# Side-chain swaps in a minibinder against an LprI-like protein

The target, a lysozyme inhibitor LprI-like N-terminal domain-containing protein from Herbaspirillum: MKALLRSLSLLGALLVLGSQAAQAADCTKAATQAEMNACASQTLTQSDADLNATYMAYRDKLDRARQNELREVQLAWLKYRDLSCRFESAASAGGSVAATVRQTCLAEKTRQRTDELKALAGCQEGDVACVR

The starting design, a 93-residue minibinder: QGFAEIDLENPTEEEVKKAYKQAKILRKGFKELIKKEGDNGAFRKAVEILAEYIKILEEGLKKKDYKDVVKKLLKAPPLPPSVANYAAILLHP

Computed backbone of the complex, before any changes:
């Protein structure tokens, strides 16, 4: 909260956070379409931040060759996520809810990828599937 | 998370220098991504916005006027949210 109100990030997420902090106070009470849209956007932002932190932490454990491979995997995964959620939200196309459906899809897939990277980072010494 | 942050009340030269360096890395990264994958609707926009950020940051560094940097960045458009995870990857080549 304090950092969000007192600094700018290159991603621009902090530029909108003054009003976002007020709207993000209680997503369990979102009732209007505008509140639901803001809540979906907040959830995606949070999921993106979690993935980014997890990716950087896992990347730091890898040698350069594996870092390069992970980078390419993540870029391909992002393309998959974006195309998949565009496809999955097509049924709500043309409606005001389409953005919320797509953002919810993006957030959930991002959360799942974070869990996958955490599992990779937590593999035990001697596991043949453990990437180092 | 590794991304540069500039204090709104007391911006420092070091914060602005870090943001400037990162903005250049990101703009180059998005340009290369467009060449490799095509524009997904947001990458070209990110390149344009980052060019604006680079101009603001460079001017502030020349003038040593970091509050002016904050003022101008607050008025500039944000990067599209859809590029956030791409930016995290592109920042660490």
């Amino acid at each position: 909260m304090k950092a969000l109100l007192r600094s700018l990030s290159l991603l621009g997420a902090l530029l909108v956070l003054g009003s976002q902090a007020a709207q993000a106070a209680d997503c369990t009470k979102a009732a209007t379409q505008a509140e639901m849209n803001a809540c979906a956007s907040q959830t995606l932002t949070q999921s993106d931040a979690d993935l980014n932190a997890t990716y950087m932490a896992y990347r730091d454990k890898l040698d350069r060759a594996r870092q390069n491979e992970l980078r390419e995997v993540q870029l391909a995964w992002l393309k998959y996520r974006d195309l998949s959620c565009r496809f999955e939200s097509a049924a709500s196309a043309g409606g005001s809810v389409a953005a919320t459906v797509r953002q919810t899809c993006l957030a959930e897939k991002t959360r799942q990828r974070t869990d996958e990277l955490k599992a990779l980072a937590g593999c035990q010494e001697g596991d043949v599937a453990c990437v180092r | 998370q590794g991304f540069a942050e500039i204090d709104l009340e007391n911006p420092t030269e070091e914060e602005v220098k870090k943001a400037y360096k990162q903005a250049k890395i990101l703009r180059k990264g998005f340009k290369e991504l467009i060449k490799k994958e095509g524009d997904n609707g947001a990458f070209r926009k990110a390149v344009e916005i980052l060019a604006e950020y680079i101009k603001i940051l460079e001017e502030g560094l020349k003038k040593k006027d970091y509050k002016d940097v904050v003022k101008k960045l607050l008025k500039a458009p944000p990067l599209p949210p859809s590029v956030a995870n791409y930016a995290a990857i592109l920042l660490h080549p």

Nothing was tested at the bench, so every structure and every effect on binding is a model's prediction.

The site had two parts. Near the target's N-terminus, a short strand paired with the binder's strand, backbone to backbone, and target L10 and L11 offered nonpolar surface just beyond it. On the target's helices, the binder's fourth helix and C-terminal tail lay across a mixed face, including nonpolar M56, L75 and L78 and polar D48, N52, R71 and D82.

Each variant carried one swap and was compared with the parent, meaning the best design up to that point.

## A19N

Under A19N, the predicted affinity of this binder did not move. Alanine, in the binder's first helix, only grazed target L10, and asparagine did the same. The added amide found no hydrogen-bonding partner on the target, and the swap was not kept.

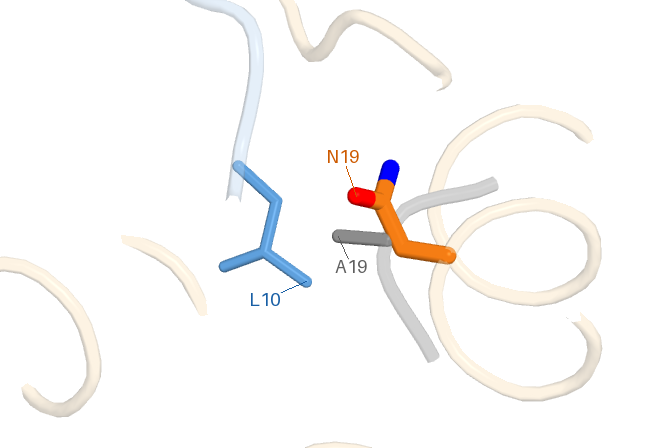
A19N beside target L10, with the old side chain in gray, the new one in orange and target residues in blue. Only one of the repeated predictions is pictured each time, with dashes for its possible hydrogen bonds; the discussion ignores those that don't recur across predictions.

## F3L

With F3L, affinity for the target was expected to decrease. Binder F3, in the N-terminal loop, had rested against target L11. Leucine lay against target S7 and L8 instead, and the pose shifted. New contacts formed with target A13 and L14, but binder I6 lost its backbone hydrogen bond with target L8. The aromatic ring may have helped hold the strands in register, and phenylalanine stayed.

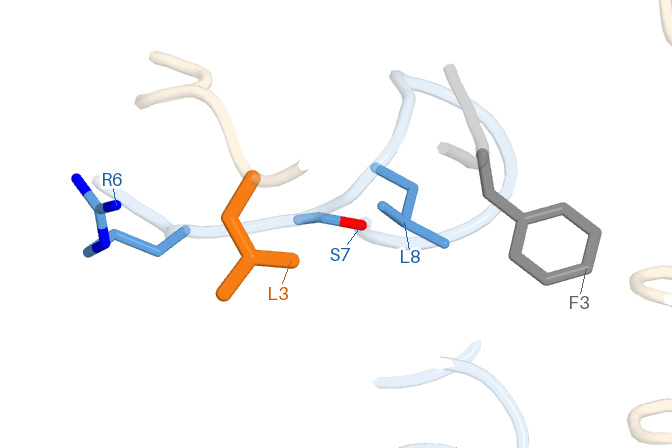
F3L with target R6, S7 and L8, the old binder laid onto the new pose.

## A23G

Modelled binding with A23G held. Alanine and glycine alike sat at the fringe of target L10, so the methyl group apparently contributed little. Glycine often destabilizes a helix, but no penalty showed at this spot in the binder's first helix. The parent was unchanged.

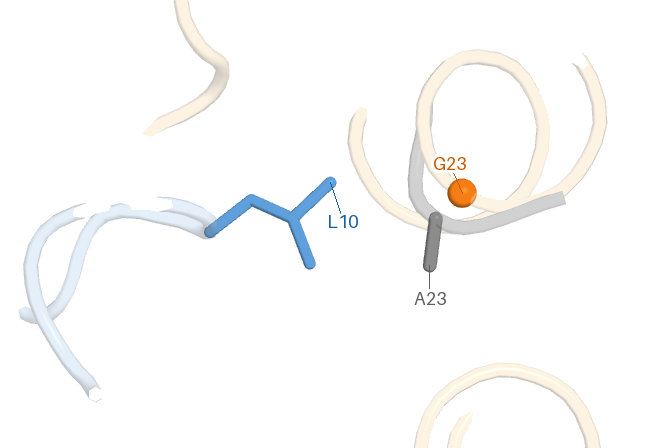
A23G next to target L10.

## L79R

Under L79R, computed affinity stayed about level. The binder's loop leucine had leaned on target L11. Arginine kept that contact, reached target G12 and hydrogen-bonded to the backbone of L11. Its long aliphatic stem can stand in for a leucine, which may explain the tolerance, but the extra bond brought no clear gain and the swap was dropped.

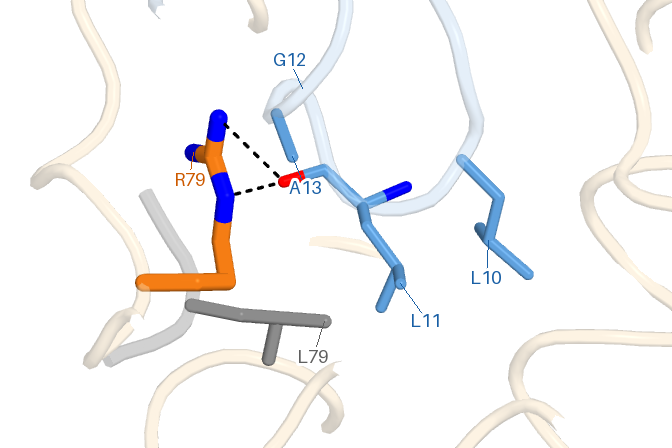
L79R with target L10, L11, G12 and A13.

## P81Q

With P81Q, affinity was predicted to increase. Proline, early in the binder's fourth helix, had only brushed target D48. Glutamine reached along the target helix, hydrogen-bonding to T45 and to both the side chain and backbone of S41, while lying against L44.

An amide can both donate and accept hydrogen bonds, which suits serine and threonine hydroxyls. The gain probably came from engaging a patch that proline could not reach. This variant became the parent.

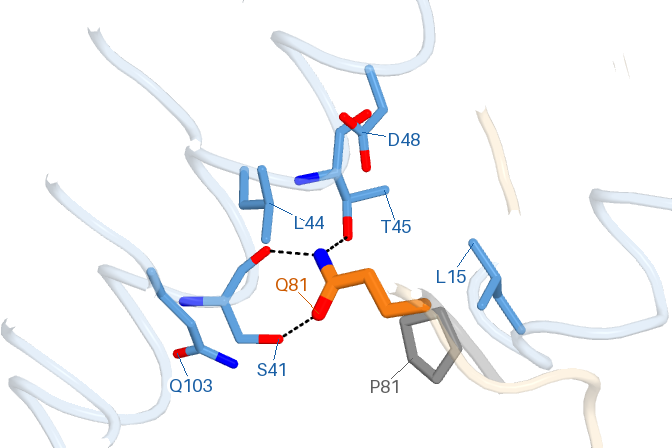
P81Q among target S41, L44, T45, D48 and Q103.

## L8D

Predicted binding with L8D was essentially unchanged. Binder L8, just past the strand, had covered target L5 through L8 and shared a backbone hydrogen bond with R6. Aspartate kept that bond and traded much of the packing for a salt bridge with R6, while binder V70 and L74 closed against target L8. These changes may have cancelled out, and leucine was retained.

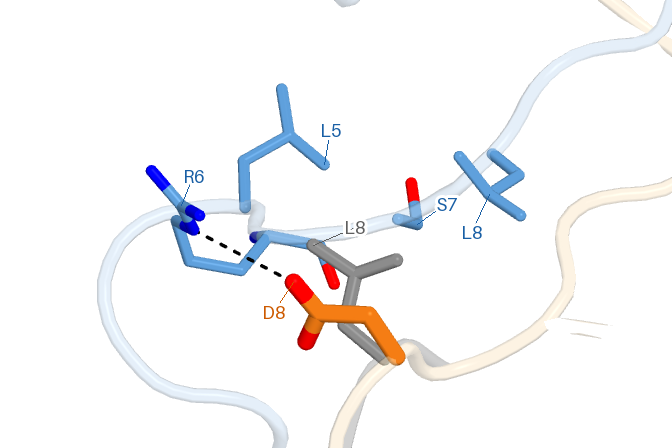
L8D with target L5, R6, S7 and L8.

## P93I

Under P93I, modelled affinity fell sharply. The backbone of the binder's last residue had hydrogen-bonded to target R64. Isoleucine lost that bond and made only glancing contact with target R71. Elsewhere, binder A84 lost its backbone bond to target N52, though binder N40 gained a bond to target D82.

Proline's ring restricts the backbone and may have held the tail in a useful shape, but the contacts alone do not account for so large a drop. The swap was discarded.

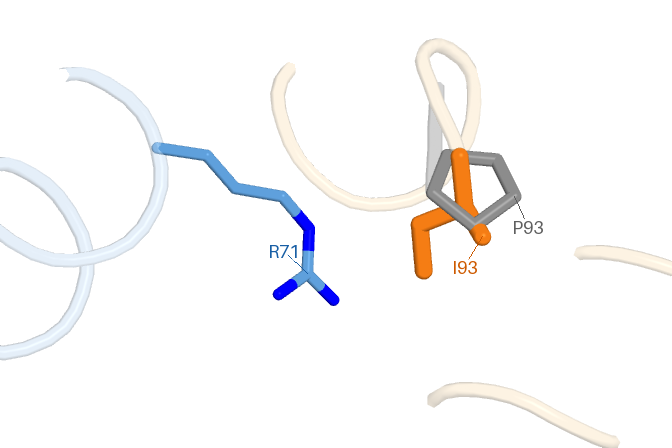
P93I near target R71.

## Q22T

With Q22T, affinity was expected to decline. Threonine, in the binder's first helix, made fuller contact with target L10 than glutamine had in the parent. However, binder E5 lost its hydrogen bond to target S7, binder Q81 lost its bond to the backbone of target S41, and binder F3 left target M56.

A β-branched residue fits a helix less comfortably and may have nudged the wider interface. Glutamine remained.

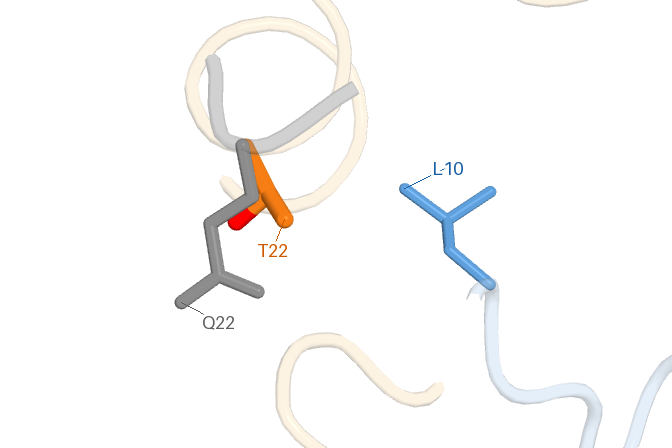
Q22T beside target L10.

## D7Q

Computed binding with D7Q held steady. Both side chains, on the binder's strand, only skimmed target R6 and S7, so the aspartate's charge seemed to matter little despite the nearby arginine. Contacts from binder F3 to target M56 and binder A84 to target N52 lapsed without evident cost. The parent stood.

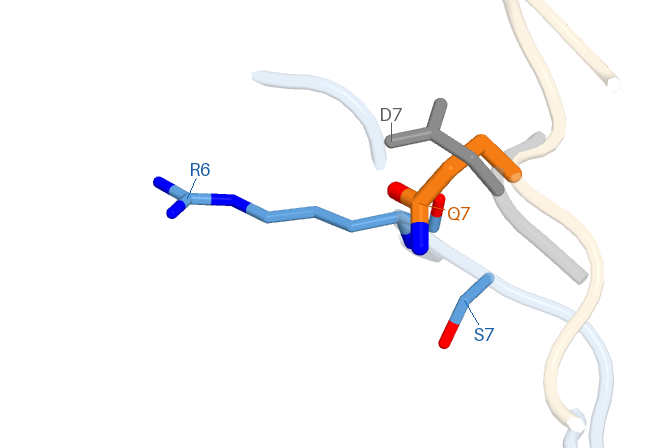
D7Q alongside target R6 and S7.

## G2S

Under G2S, predicted affinity stayed where it was. Glycine, near the binder's N-terminus, lay at the edge of target M56, and serine came no more firmly into contact. Its hydroxyl made no bond to the target, and the swap was set aside.

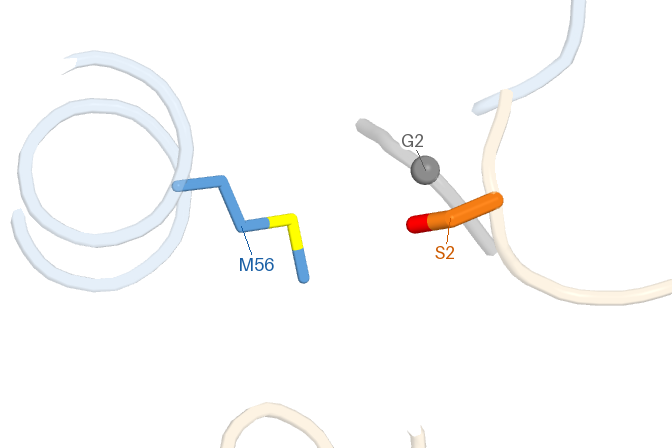
G2S near target M56.

## N85A

With N85A, affinity was predicted to rise. Asparagine, in the binder's fourth helix, had looked well connected: it hydrogen-bonded to target N52, R81 and the backbone of D48, and pressed against D48 and L78. Alanine touched these residues only lightly. Around it, binder Q81 gained a hydrogen bond to target Q103, and binder F3 and A88 met target N52 and M56, respectively. The salt bridge from binder E37 to target K79 was lost.

A buried amide must shed its water, so its hydrogen bonds may yield little net benefit. Alanine also favors helices and may have let this one seat better. The variant became the parent, now carrying P81Q and N85A.

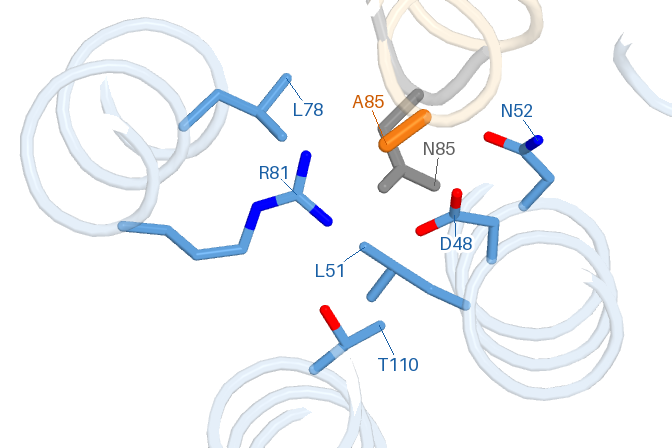
N85A among target D48, L51, N52, L78 and R81.

## I89V

Modelled binding with I89V improved. Isoleucine, one helical turn beyond binder position 85, had sat among target Y55, R71, Q74, L75 and L78. Valine, a carbon smaller, kept Y55, Q74, L75 and the backbone hydrogen bond to R71, but gave up the packing against R71 and L78. The backbones of binder A88 and N40 gained bonds to target N52 and R86, respectively, while binder Y86 left target L75.

The pocket may have been slightly tight for isoleucine, with valine preserving the nonpolar fit and easing the approach of its neighbors. The swap joined the parent.

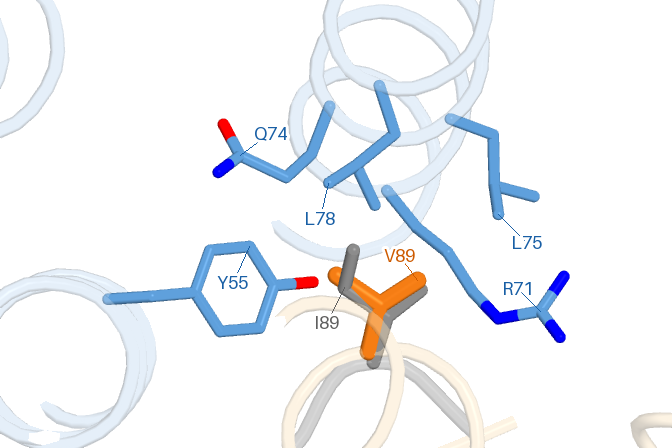
I89V among target Y55, R71, Q74, L75 and L78.

## A87L

Under A87L, computed affinity hardly moved. Alanine, in the binder's fourth helix, already touched target L11, and the larger leucine found no further partner. Binder N40 also lost its backbone bond to target R86. There seemed to be room for bulk but no reward for it, so alanine stayed.

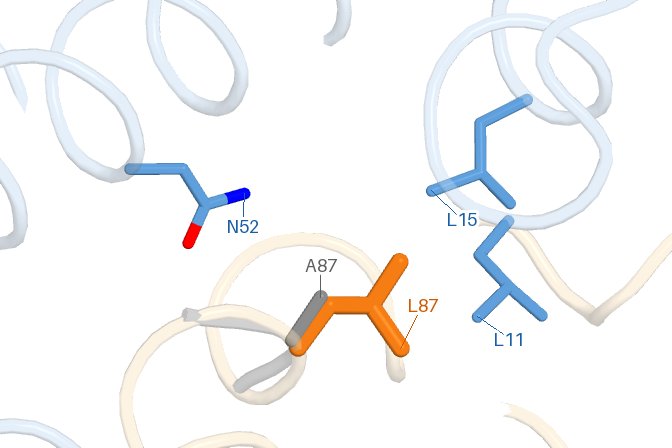
A87L with target L11, L15 and N52.

## A23F

With A23F, affinity was expected to stay put. The ring turned the binder's faint contact with target L10 into real packing, and binder K36 gained a salt bridge with target E72. Against that, binder E5, N40 and A87 lost their links to target S7, R86 and L11, respectively. With glycine, alanine and phenylalanine all faring alike, size appeared unimportant here, and the swap was not adopted.

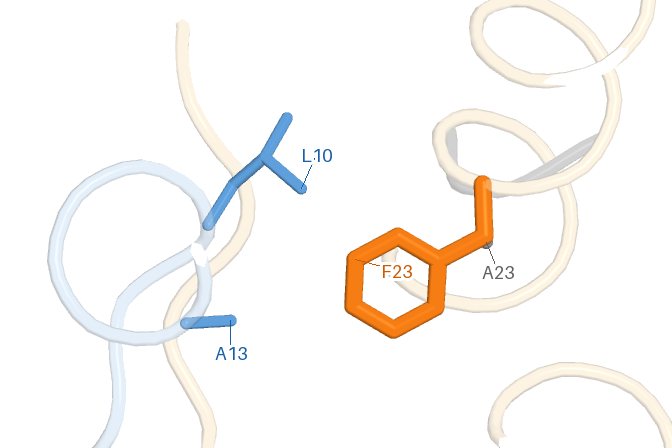
A23F with target L10 and A13.

## E5Y

Predicted binding with E5Y held. Glutamate, on the binder's strand, had hydrogen-bonded to target S7 and lain against S9, whereas tyrosine simply rested on S7. Either the ring made up for the bond or the bond was worth little, as is common where water competes. The parent kept its glutamate.

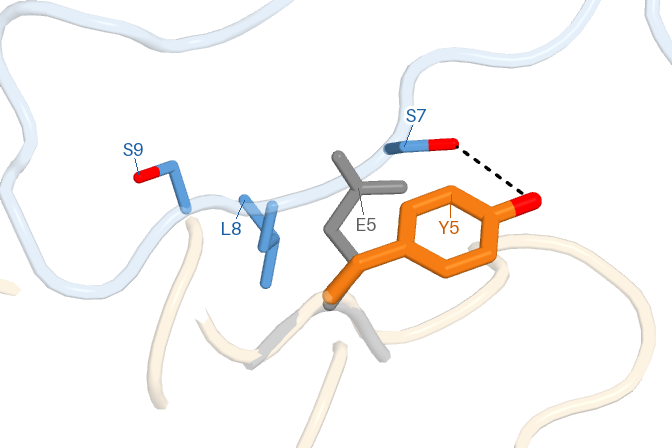
E5Y across from target S7, L8 and S9.

## L8E

Under L8E, modelled affinity remained about the same. Glutamate kept the binder's backbone hydrogen bond with target R6 and its contact with R6 and S7, but lost target L8 and formed no salt bridge. Leucine, aspartate and glutamate all preserved the backbone bond, suggesting that it mattered more than the side chain.

Binder H92 gained a backbone bond to target R71, while binder E5 and P93 lost their bonds to target S7 and R64. Losing the R64 bond was therefore unlikely to be the whole explanation for P93I. This swap was not carried forward.

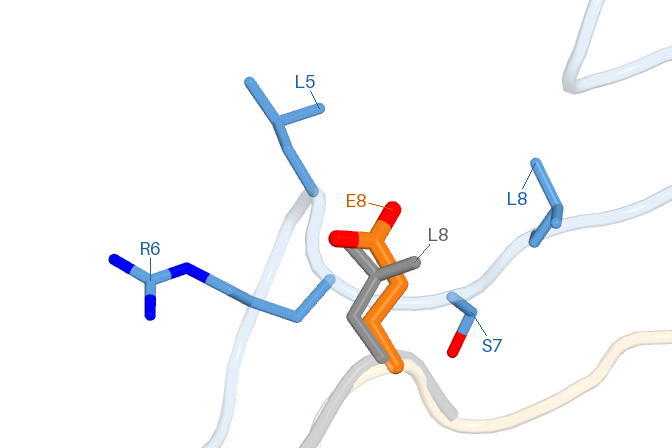
L8E with target L5, R6, S7 and L8.

## A76E

With A76E, affinity was predicted to stay level. Neither alanine nor glutamate made lasting contact with the target from this binder loop, so the new charge probably faced solvent. The parent was again retained.

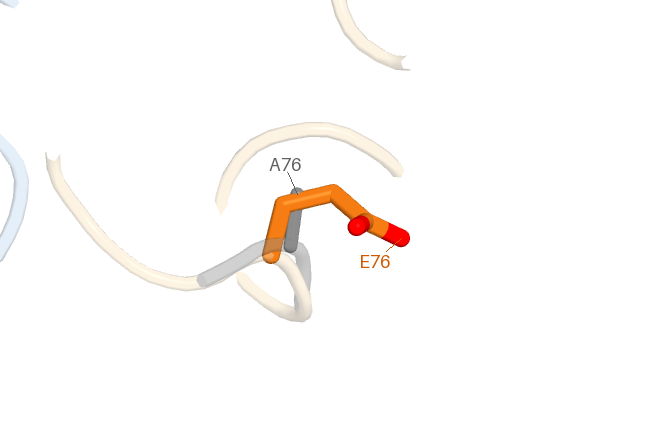
A76E, with no target residue close enough to be drawn.

## The final design

The best design carried P81Q, N85A and I89V: QGFAEIDLENPTEEEVKKAYKQAKILRKGFKELIKKEGDNGAFRKAVEILAEYIKILEEGLKKKDYKDVVKKLLKAPPLPQSVAAYAAVLLHP

Its predicted binding was far better than that of the starting design, and its interface was modelled with confidence. All three swaps lay along the binder's fourth helix.

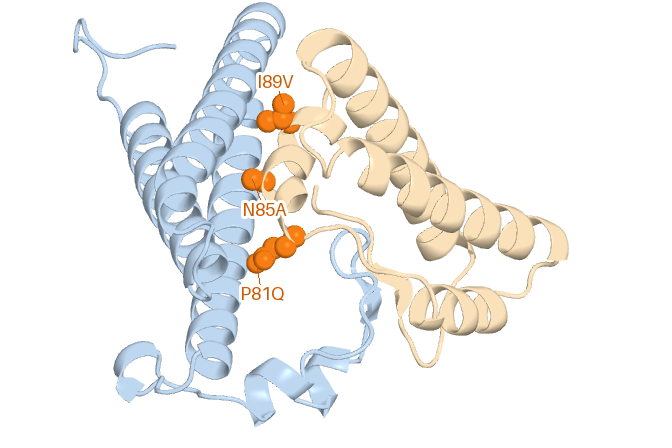
The final complex, with the target in pale blue, the binder in pale orange and the side chains that differ from the start as orange spheres.

## What this target wants from a binder

On the target's helical face, the predictions favored a closely fitted binder helix. Binder position 81 did best with a polar side chain long enough to reach target S41, T45 and Q103. Position 85 preferred small alanine opposite target D48, and position 89 preferred compact, nonpolar valine against target Y55, Q74 and L75. Binder Y86, bonded to target D82, and A88, against target N52, Y55 and M56, completed this face but were never varied.

Along the target's N-terminal stretch, the predictions favored intact backbone pairing of binder A4, I6 and L8 with target L10, L8 and R6, respectively, and phenylalanine at binder position 3 against target L11. At the binder's other end, they favored proline at position 93, near target R64.

The swaps to avoid were P93I above all, then F3L and Q22T. Those tried at binder positions 2, 5, 7, 8, 19, 23, 76, 79 and 87 made little predicted difference. Added bulk or an extra hydrogen bond was no guarantee of better modelled binding, and at positions 85 and 89 the predictions favored the smaller side chain, even though it made fewer contacts of its own.